An arginine at the edge of a largely nonpolar patch marks the binding site on the target, a HigA2-like helix-turn-helix domain-containing protein from Cyanophyceae. The binder is a helical miniprotein of 93 residues. All structures and binding outcomes here are predictions from computed models, not measurements.

Target sequence: MNQDINFCPGSGNIFEDLGFENADEMLAKAELTRQINLIIQQRQLTDEEISQLLSIEPSQVIELEKGKLLRFSTDDLIRFLKALGKDVEIVVKNTSSISGKLTVTDTESNVMVS

Starting binder sequence: SSMRERLVAMLEKRLAEAEAKGDESADGKLLKKYIKTLIKVVEQGQEKLLKSFEEGNLGKLGRYAIDAFKNPKLRKTAEEILEQILRIIAESQ

Backbone model:
Amino acid sequence: MNQDINFCPGSGNIFEDLGFENADEMLAKAELTRQINLIIQQRQLTDEEISQLLSIEPSQVIELEKGKLLRFSTDDLIRFLKALGKDVEIVVKNTSSISGKLTVTDTESNVMVS
Amino acid sequence: SSMRERLVAMLEKRLAEAEAKGDESADGKLLKKYIKTLIKVVEQGQEKLLKSFEEGNLGKLGRYAIDAFKNPKLRKTAEEILEQILRIIAESQ
Repeated sequence: MNQDINFCPGSGNIFEDLGFENADEMLAKAELTRQINLIIQQRQLTDEEISQLLSIEPSQVIELEKGKLLRFSTDDLIRFLKALGKDVEIVVKNTSSISGKLTVTDTESNVMVS
Repeated sequence: SSMRERLVAMLEKRLAEAEAKGDESADGKLLKKYIKTLIKVVEQGQEKLLKSFEEGNLGKLGRYAIDAFKNPKLRKTAEEILEQILRIIAESQ
């Protein structure tokens, strides 16, 4: 009779739900690093190969693998994806909200051969 | 008993339940990683935020959460845990 009140769901952003101020940037970086790690795993890249492909020091490879979000800018992570053979498309849309949101979407998740 | 203490207690209960199932598949391991990382982040709170960033726990949380929410077998459980977190936060306001 009353409407569905399963609205204790999160916003779709774990960092926003936990109260972090820069949650959009944190989630965007997490998605970018997740995709970088998937490529590294799929290609079975060694730390040395990663260092060479991304033009970063071995210590930075370790930081990237550990998920240290503050050590890399969003621009860095986009550059890493490009170096790993991914095209990155930036799409700017109108917002219906007071302020805009940043999202990163994995198009391969949406294009599956099944 | 602070909000943080209640969050940790709920998360530890969820971790114990996942461990008791003994699921050593990739799905079971991912669920346990998601919960363990949530505990680390919640325990550190705002006073220890720098340590969480330096250890990479926030980055790992983001990746595990994304993976769990995209996994059809784990999504409901991962969302339920998040809903419990939000409920405890709301009750503490």

Each step makes one edit to the baseline, the best binder design up to that point.

## Step 1: Leu58Tyr

Binder Leu58, in helix 4, rests against target Phe15, Phe20 and Met26. The likely effect of Leu58Tyr is weaker predicted binding, and leucine stays. The variant cannot be placed reliably on the target, perhaps because tyrosine is too bulky for this hydrophobic recess.

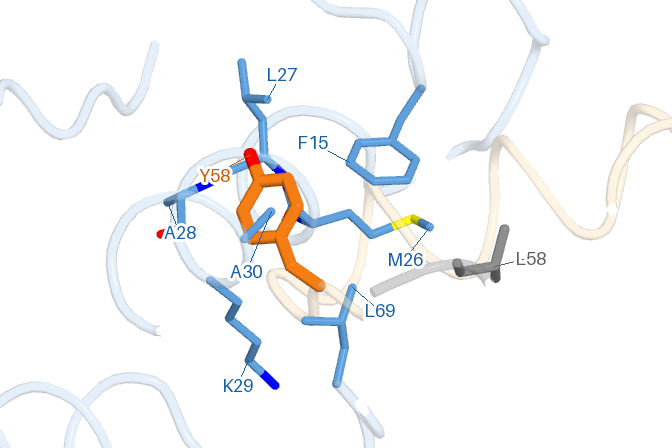
Leu58Tyr overlaid on the baseline pose, with the old side chain gray, the new one orange, and target residues including Phe15 and Met26 blue. Dashes in these pictures mark polar contacts in a single prediction; the text counts only contacts that most of the models share.

## Step 2: Leu58Phe

Leu58Phe offers the same target residues a ring without a hydroxyl. In this variant, predicted recognition of the target is poorer, and the edit is dropped. Again no dependable pose emerges, suggesting that ring size or shape is the difficulty, more than polarity.

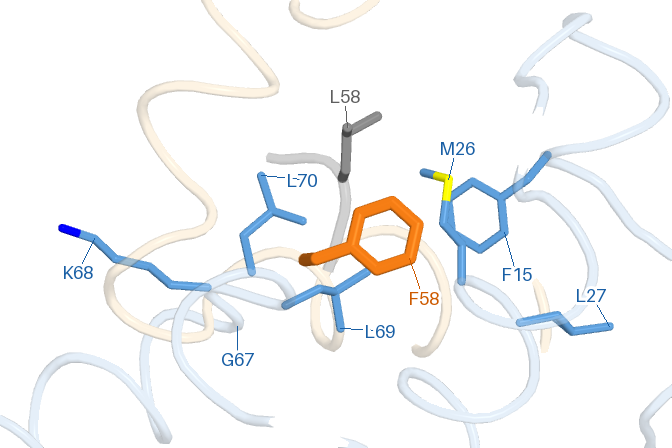
Leu58Phe overlaid on the baseline pose near target Phe15, Met26 and Leu70.

## Step 3: Leu82Tyr

Binder Leu82, in helix 5, contacts target Gly10 and Asp17. Against the baseline, Leu82Tyr is predicted to give a poorer binder and is set aside. Its placement is uncertain, but the larger side chain may crowd the target surface.

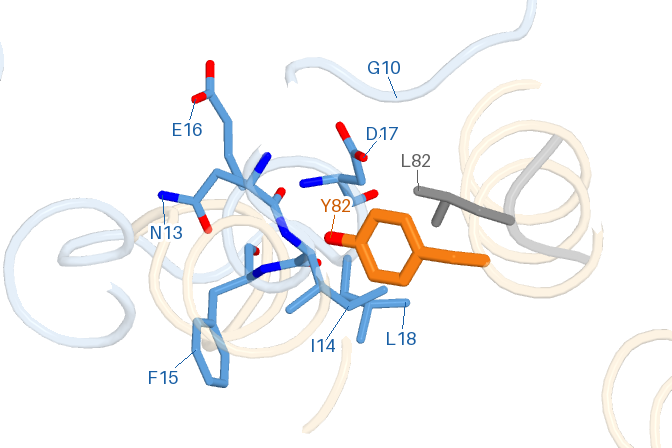
Leu82Tyr overlaid on the baseline pose near target Gly10, Ile14 and Asp17.

## Step 4: Gly59Tyr

Binder Gly59, in helix 4, forms a backbone-to-backbone hydrogen bond with target Gly67. Gly59Tyr leaves the modelled hold on the target looser, so glycine remains. No trustworthy pose results. Backbones this close together probably leave little room for a ring.

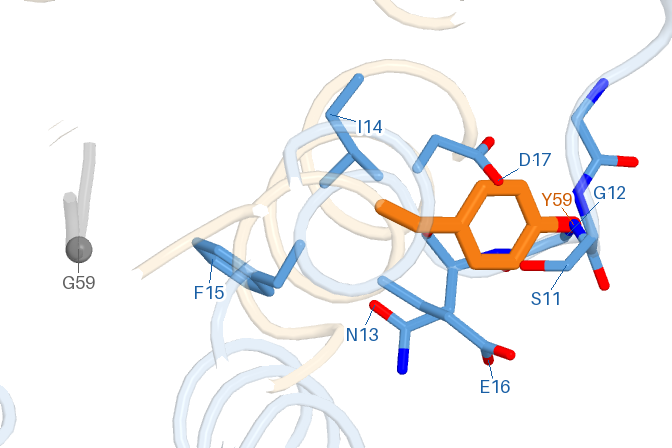
Gly59Tyr overlaid on the baseline pose, with target Gly10 through Asp17.

## Step 5: Leu86Ser

Binder Leu86, in helix 5, lies against target Asp17. In this binder, Leu86Ser does not appreciably alter predicted binding and is not adopted. Serine only grazes Asp17. Elsewhere, binder Leu61 gains contact with target Phe15, while binder Glu54 and Lys60 lose their respective contacts with target Lys68 and Lys66. The leucine's bulk appears dispensable.

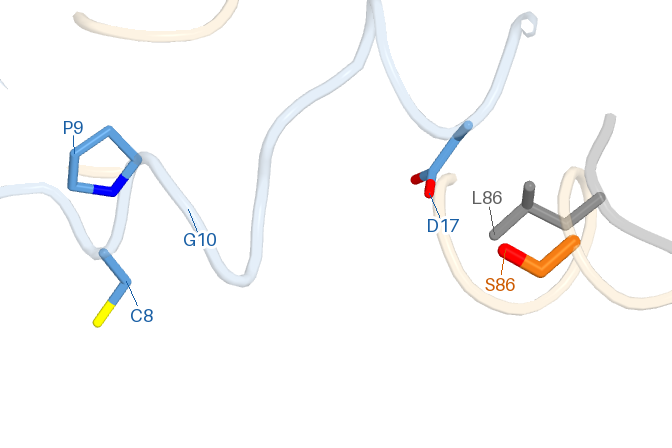
Leu86Ser beside target Cys8, Pro9, Gly10 and Asp17.

## Step 6: Leu82Ser

Leu82Ser shortens the helix 5 side chain that meets target Gly10 and Asp17. The edit is predicted to be strongly affinity-enhancing and enters the baseline. Serine only brushes target Ile14 and Asp17, but binder Leu61 now reaches target Phe15, and binder Ile85 reaches target Leu18. Taken with the tyrosine result, this suggests that a small polar residue suits the nearby aspartate and lets the neighbouring hydrophobic groups settle.

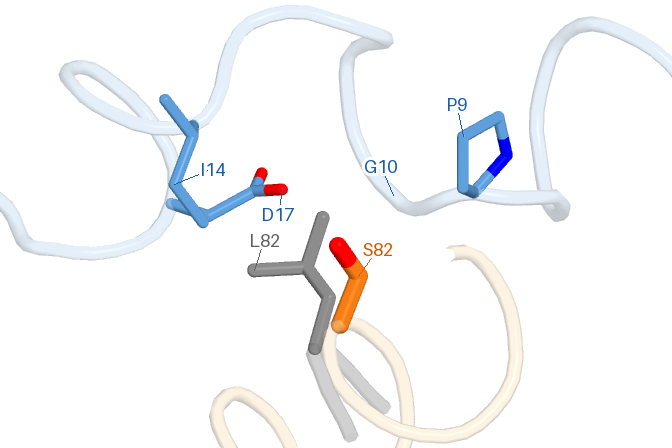
Leu82Ser beside target Pro9, Gly10, Ile14 and Asp17.

## Step 7: Leu61Tyr

Binder Leu61, in helix 4, sits against target Ile14 and Phe15. The expected effect of Leu61Tyr is much weaker binding, and the baseline stands. The variant has no well-defined pose, possibly because a bulky ring with a polar tip fits this nonpolar contact poorly.

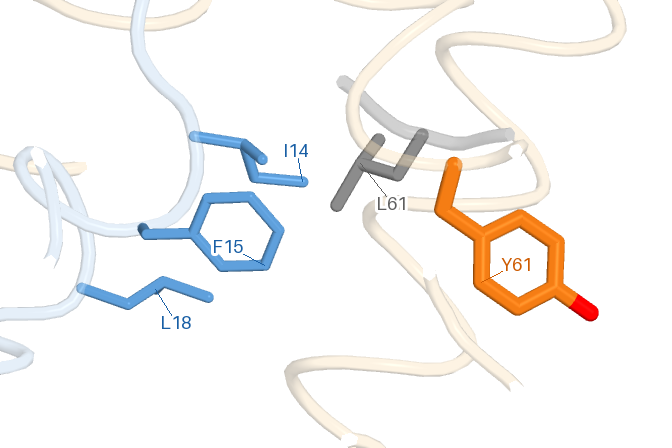
Leu61Tyr with target Ile14, Phe15 and Leu18.

## Step 8: Leu61Phe

Leu61Phe presents a purely hydrophobic ring in place of the leucine on target Ile14 and Phe15. In this variant, computed recognition is far poorer, and leucine is retained. Placement is again unreliable. Hydrophobicity alone seems insufficient, and the position probably needs leucine's smaller, branched shape.

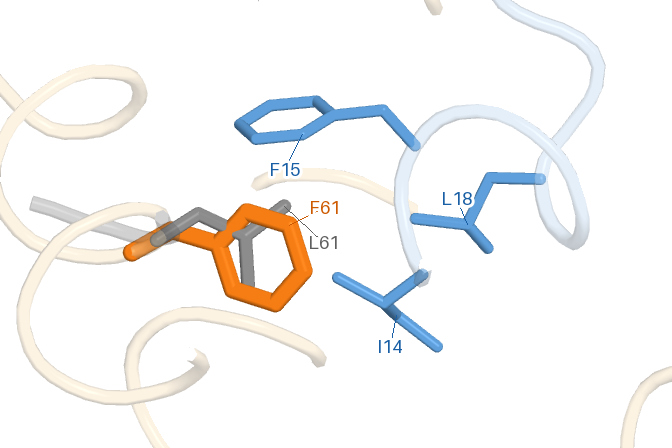
Leu61Phe with target Ile14, Phe15 and Leu18.

## Step 9: Arg63Met

Binder Arg63, in helix 4, lies along target Thr33 and Arg34, the arginine bordering the patch. Against the baseline, Arg63Met is predicted to give a better binder and is carried forward. Methionine keeps those contacts and adds target Ala30. It plausibly preserves the packing of a long side chain while removing a positive charge beside Arg34.

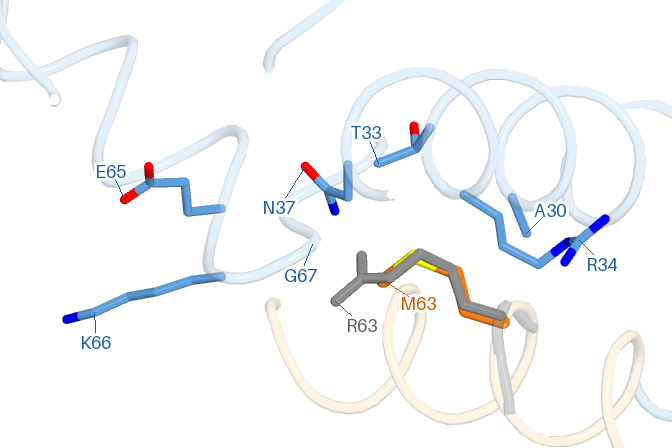
Arg63Met near target Ala30, Thr33 and Arg34.

## Step 10: Ile66His

Binder Ile66, in helix 4, nestles among target Leu27, Ala30, Glu31 and Arg34. Ile66His leaves the predicted hold far looser and is discarded. Histidine touches and hydrogen-bonds to Arg34 but gives up the other partners, and binder Ser82 loses a hydrogen bond to target Asp17. The new polar contact apparently cannot replace isoleucine's broad nonpolar fit.

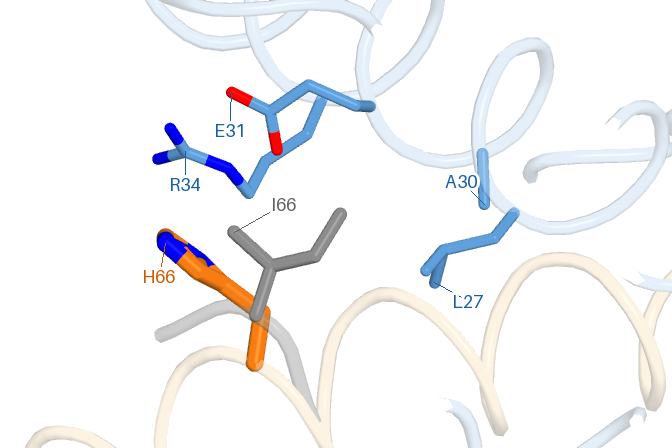
Ile66His among target Leu27, Ala30, Glu31 and Arg34.

## Step 11: Lys70Thr

Binder Lys70, in helix 4, forms a salt bridge with target Glu31 but also lies near the positive target Arg34. Lys70Thr does little to alter modelled binding, so lysine stays. Threonine makes no persistent target contact, and losing both an attraction and a repulsion may roughly balance out.

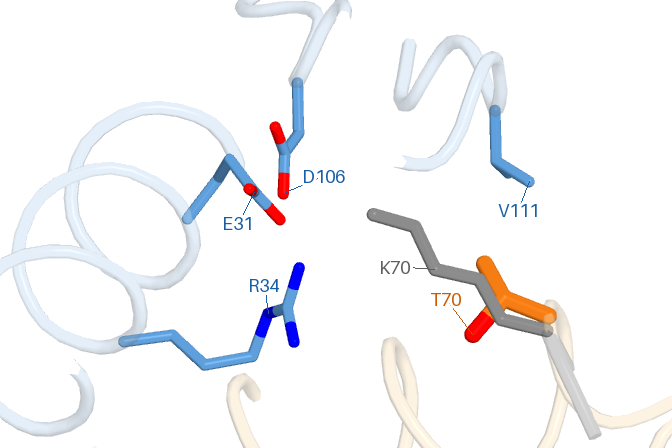
Lys70Thr near target Glu31, Arg34 and Asp106.

## Step 12: Phe53Asp

Binder Phe53, in the loop before helix 4, only skims target Lys68 in the current baseline. Phe53Asp is computed to be affinity-enhancing and is kept. Aspartate has equally little contact with Lys68, but neighbouring binder Glu54 gains a salt bridge to it, while binder Gln46 loses a hydrogen bond to the backbone of target Gly19. The benefit may be indirect, with a more acidic loop suiting the lysine.

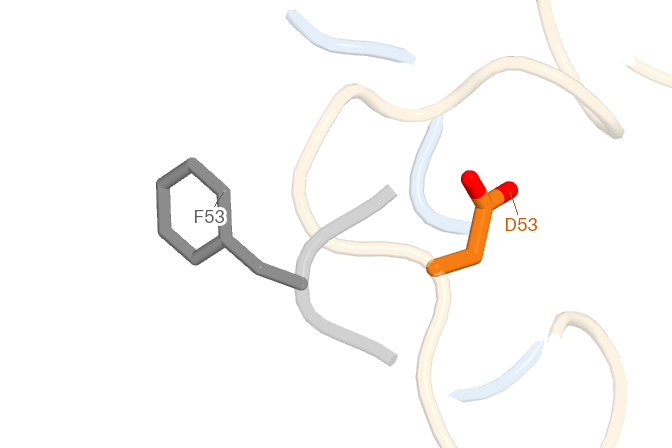
Phe53Asp with the old binder overlaid on the new pose and no target residue near enough to draw.

## Step 13: Asp67Trp

Binder Asp67, in helix 4, forms a salt bridge with target Arg34. The predicted effect of Asp67Trp is that binding gets much weaker, and aspartate remains. No reliable pose is found. Loss of the charge pair and added bulk could both contribute.

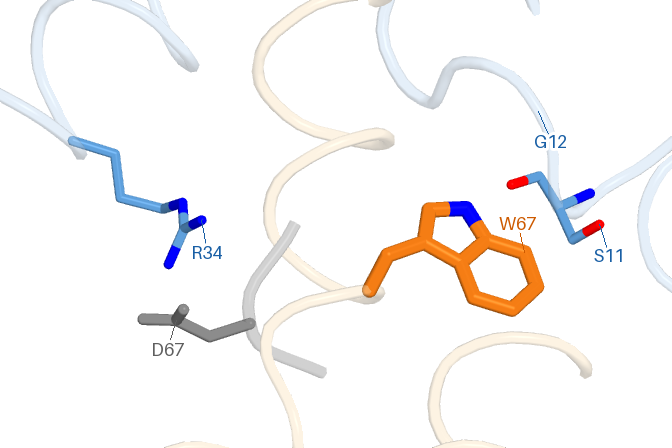
Asp67Trp overlaid on the baseline pose, with target Ser11, Gly12 and Arg34.

## Step 14: Asp67Phe

Asp67Phe replaces the same partner of target Arg34 with a smaller aromatic group. In this variant, modelled recognition is poorer, and the baseline is unchanged. Phenylalanine leans on target Arg34 and Val113, but binder Met63 parts from target Thr33 and binder Ile66 from Arg34. Both aromatic variants suggest that a ring is a poor substitute for the salt bridge.

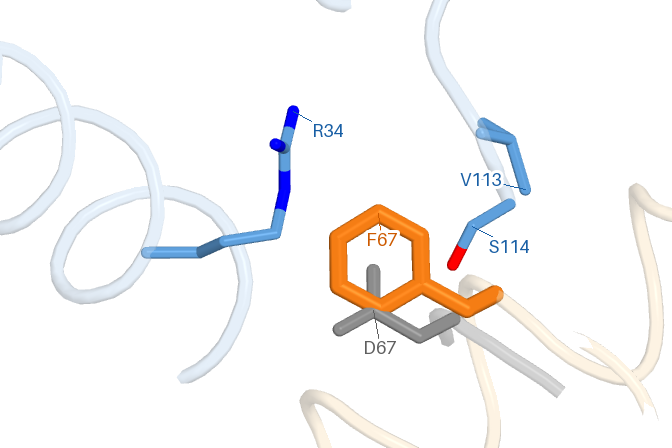
Asp67Phe near target Arg34, Val113 and Ser114.

## Step 15: Leu86Ile

Leu86Ile moves the branch point of the helix 5 side chain touching target Asp17. Against the baseline, binding is predicted to be essentially unchanged, and leucine stays. Isoleucine keeps the contact. As with serine, the result points to a tolerant position.

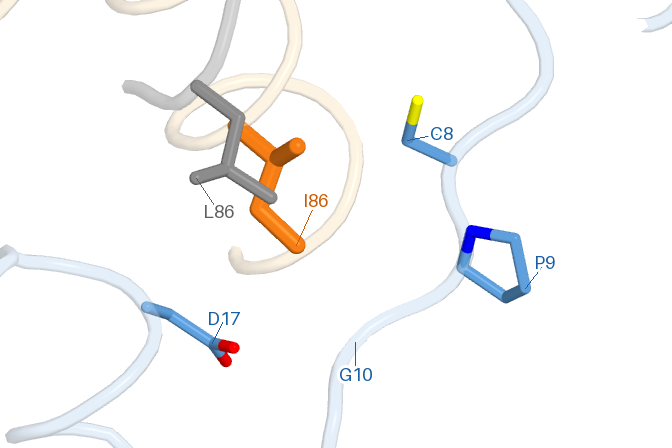
Leu86Ile beside target Cys8, Pro9, Gly10 and Asp17.

## Step 16: Gly62Leu

Binder Gly62, in helix 4, makes only faint contact with target Phe15, Leu27 and Ala30. Gly62Leu leaves the computed hold much looser and is rejected. Leucine presses on those residues and on target Met26. Helix 3 also changes partners: binder Gln46 moves its hydrogen bond from the backbone of target Leu18 to that of Glu21, and binder Leu50 trades target Phe20 for Leu70. Despite the added contacts, the side chain probably wedges the binder out of position.

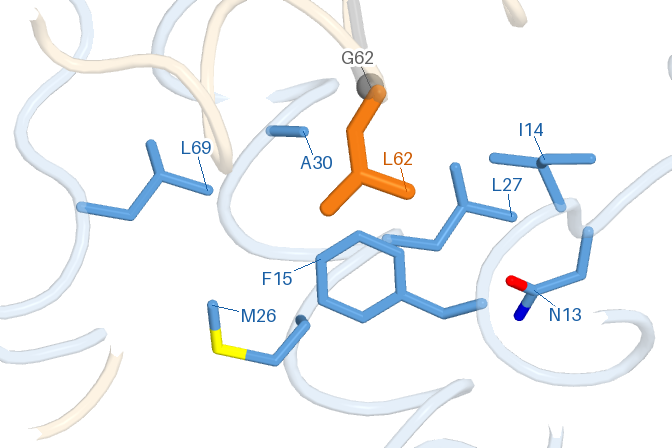
Gly62Leu among target Phe15, Met26, Leu27 and Ala30.

## Step 17: Gly56Leu

Binder Gly56, in the loop before helix 4, lightly touches target Lys66, Gly67 and Lys68. In this binder, Gly56Leu reduces predicted binding and is not kept. Leucine meets Lys66, and binder Glu55 engages target Lys68 and Leu70. However, binder Glu54 loses its salt bridge to Lys68, and binder Gly59 its backbone bond to Gly67. Glycine may permit the loop shape that supports these interactions.

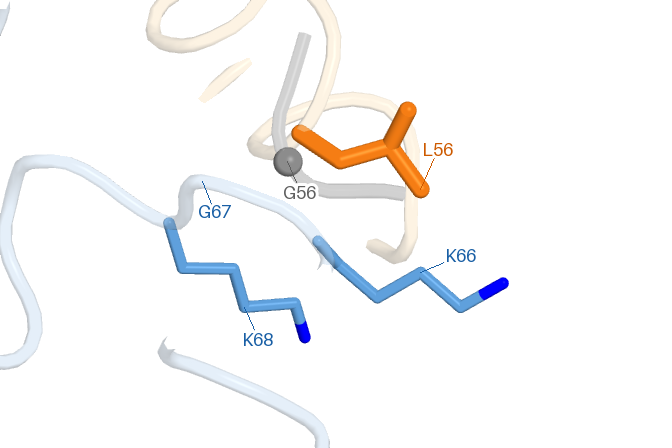
Gly56Leu beside target Lys66, Gly67 and Lys68.

## Step 18: Glu54Gln

Glu54Gln neutralizes the binder loop residue paired with target Lys68. The edit is predicted to be roughly affinity-neutral, and glutamate stays. A backbone hydrogen bond to Lys68 replaces the salt bridge, and binder Leu86 gains contact with target Cys8. The bridge thus seems replaceable and may not by itself explain the benefit of Phe53Asp.

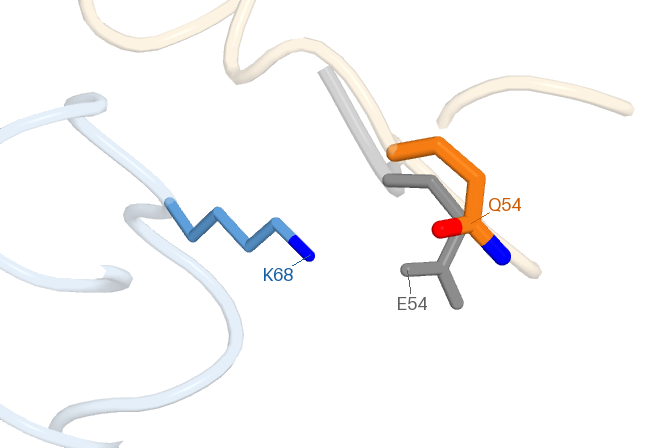
Glu54Gln beside target Lys68.

## The resulting design

The best design carries Phe53Asp/Arg63Met/Leu82Ser. It is predicted to bind far better than the start, with a confidently modelled interface.

Final binder sequence: SSMRERLVAMLEKRLAEAEAKGDESADGKLLKKYIKTLIKVVEQGQEKLLKSDEEGNLGKLGMYAIDAFKNPKLRKTAEEISEQILRIIAESQ

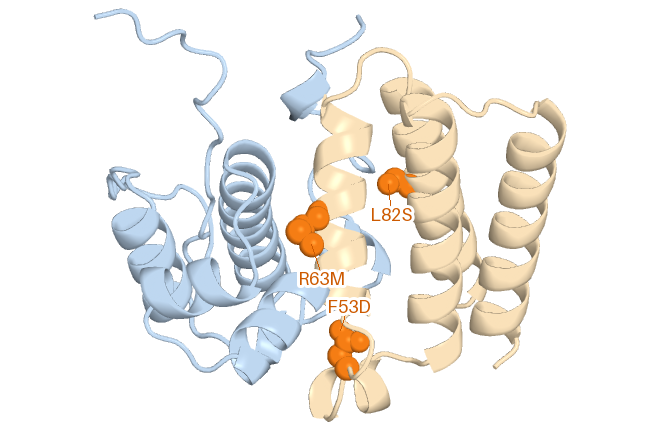
The final complex, with the target pale blue, the binder pale orange and the Phe53Asp/Arg63Met/Leu82Ser side chains as orange spheres.

## What the target wants

The predictions favor an interface built on binder helix 4. Aliphatic side chains at binder Leu58, Leu61 and Ile66 cover the patch formed by target Ile14, Phe15, Phe20, Met26, Leu27 and Ala30. Glycines at binder positions 56, 59 and 62 appear to allow a close approach. Beside target Arg34, the preferred binder residues are an acidic Asp67 and an uncharged Met63.

At the flanks, the models prefer a small polar Ser82 on the binder facing target Asp17, and aspartate over phenylalanine at binder position 53. Binder positions 54, 70 and 86 tolerate the edits tried. The predictions disfavor aromatic rings at binder positions 58, 59, 61, 67 and 82, histidine at 66, and leucine in place of glycine at 56 or 62.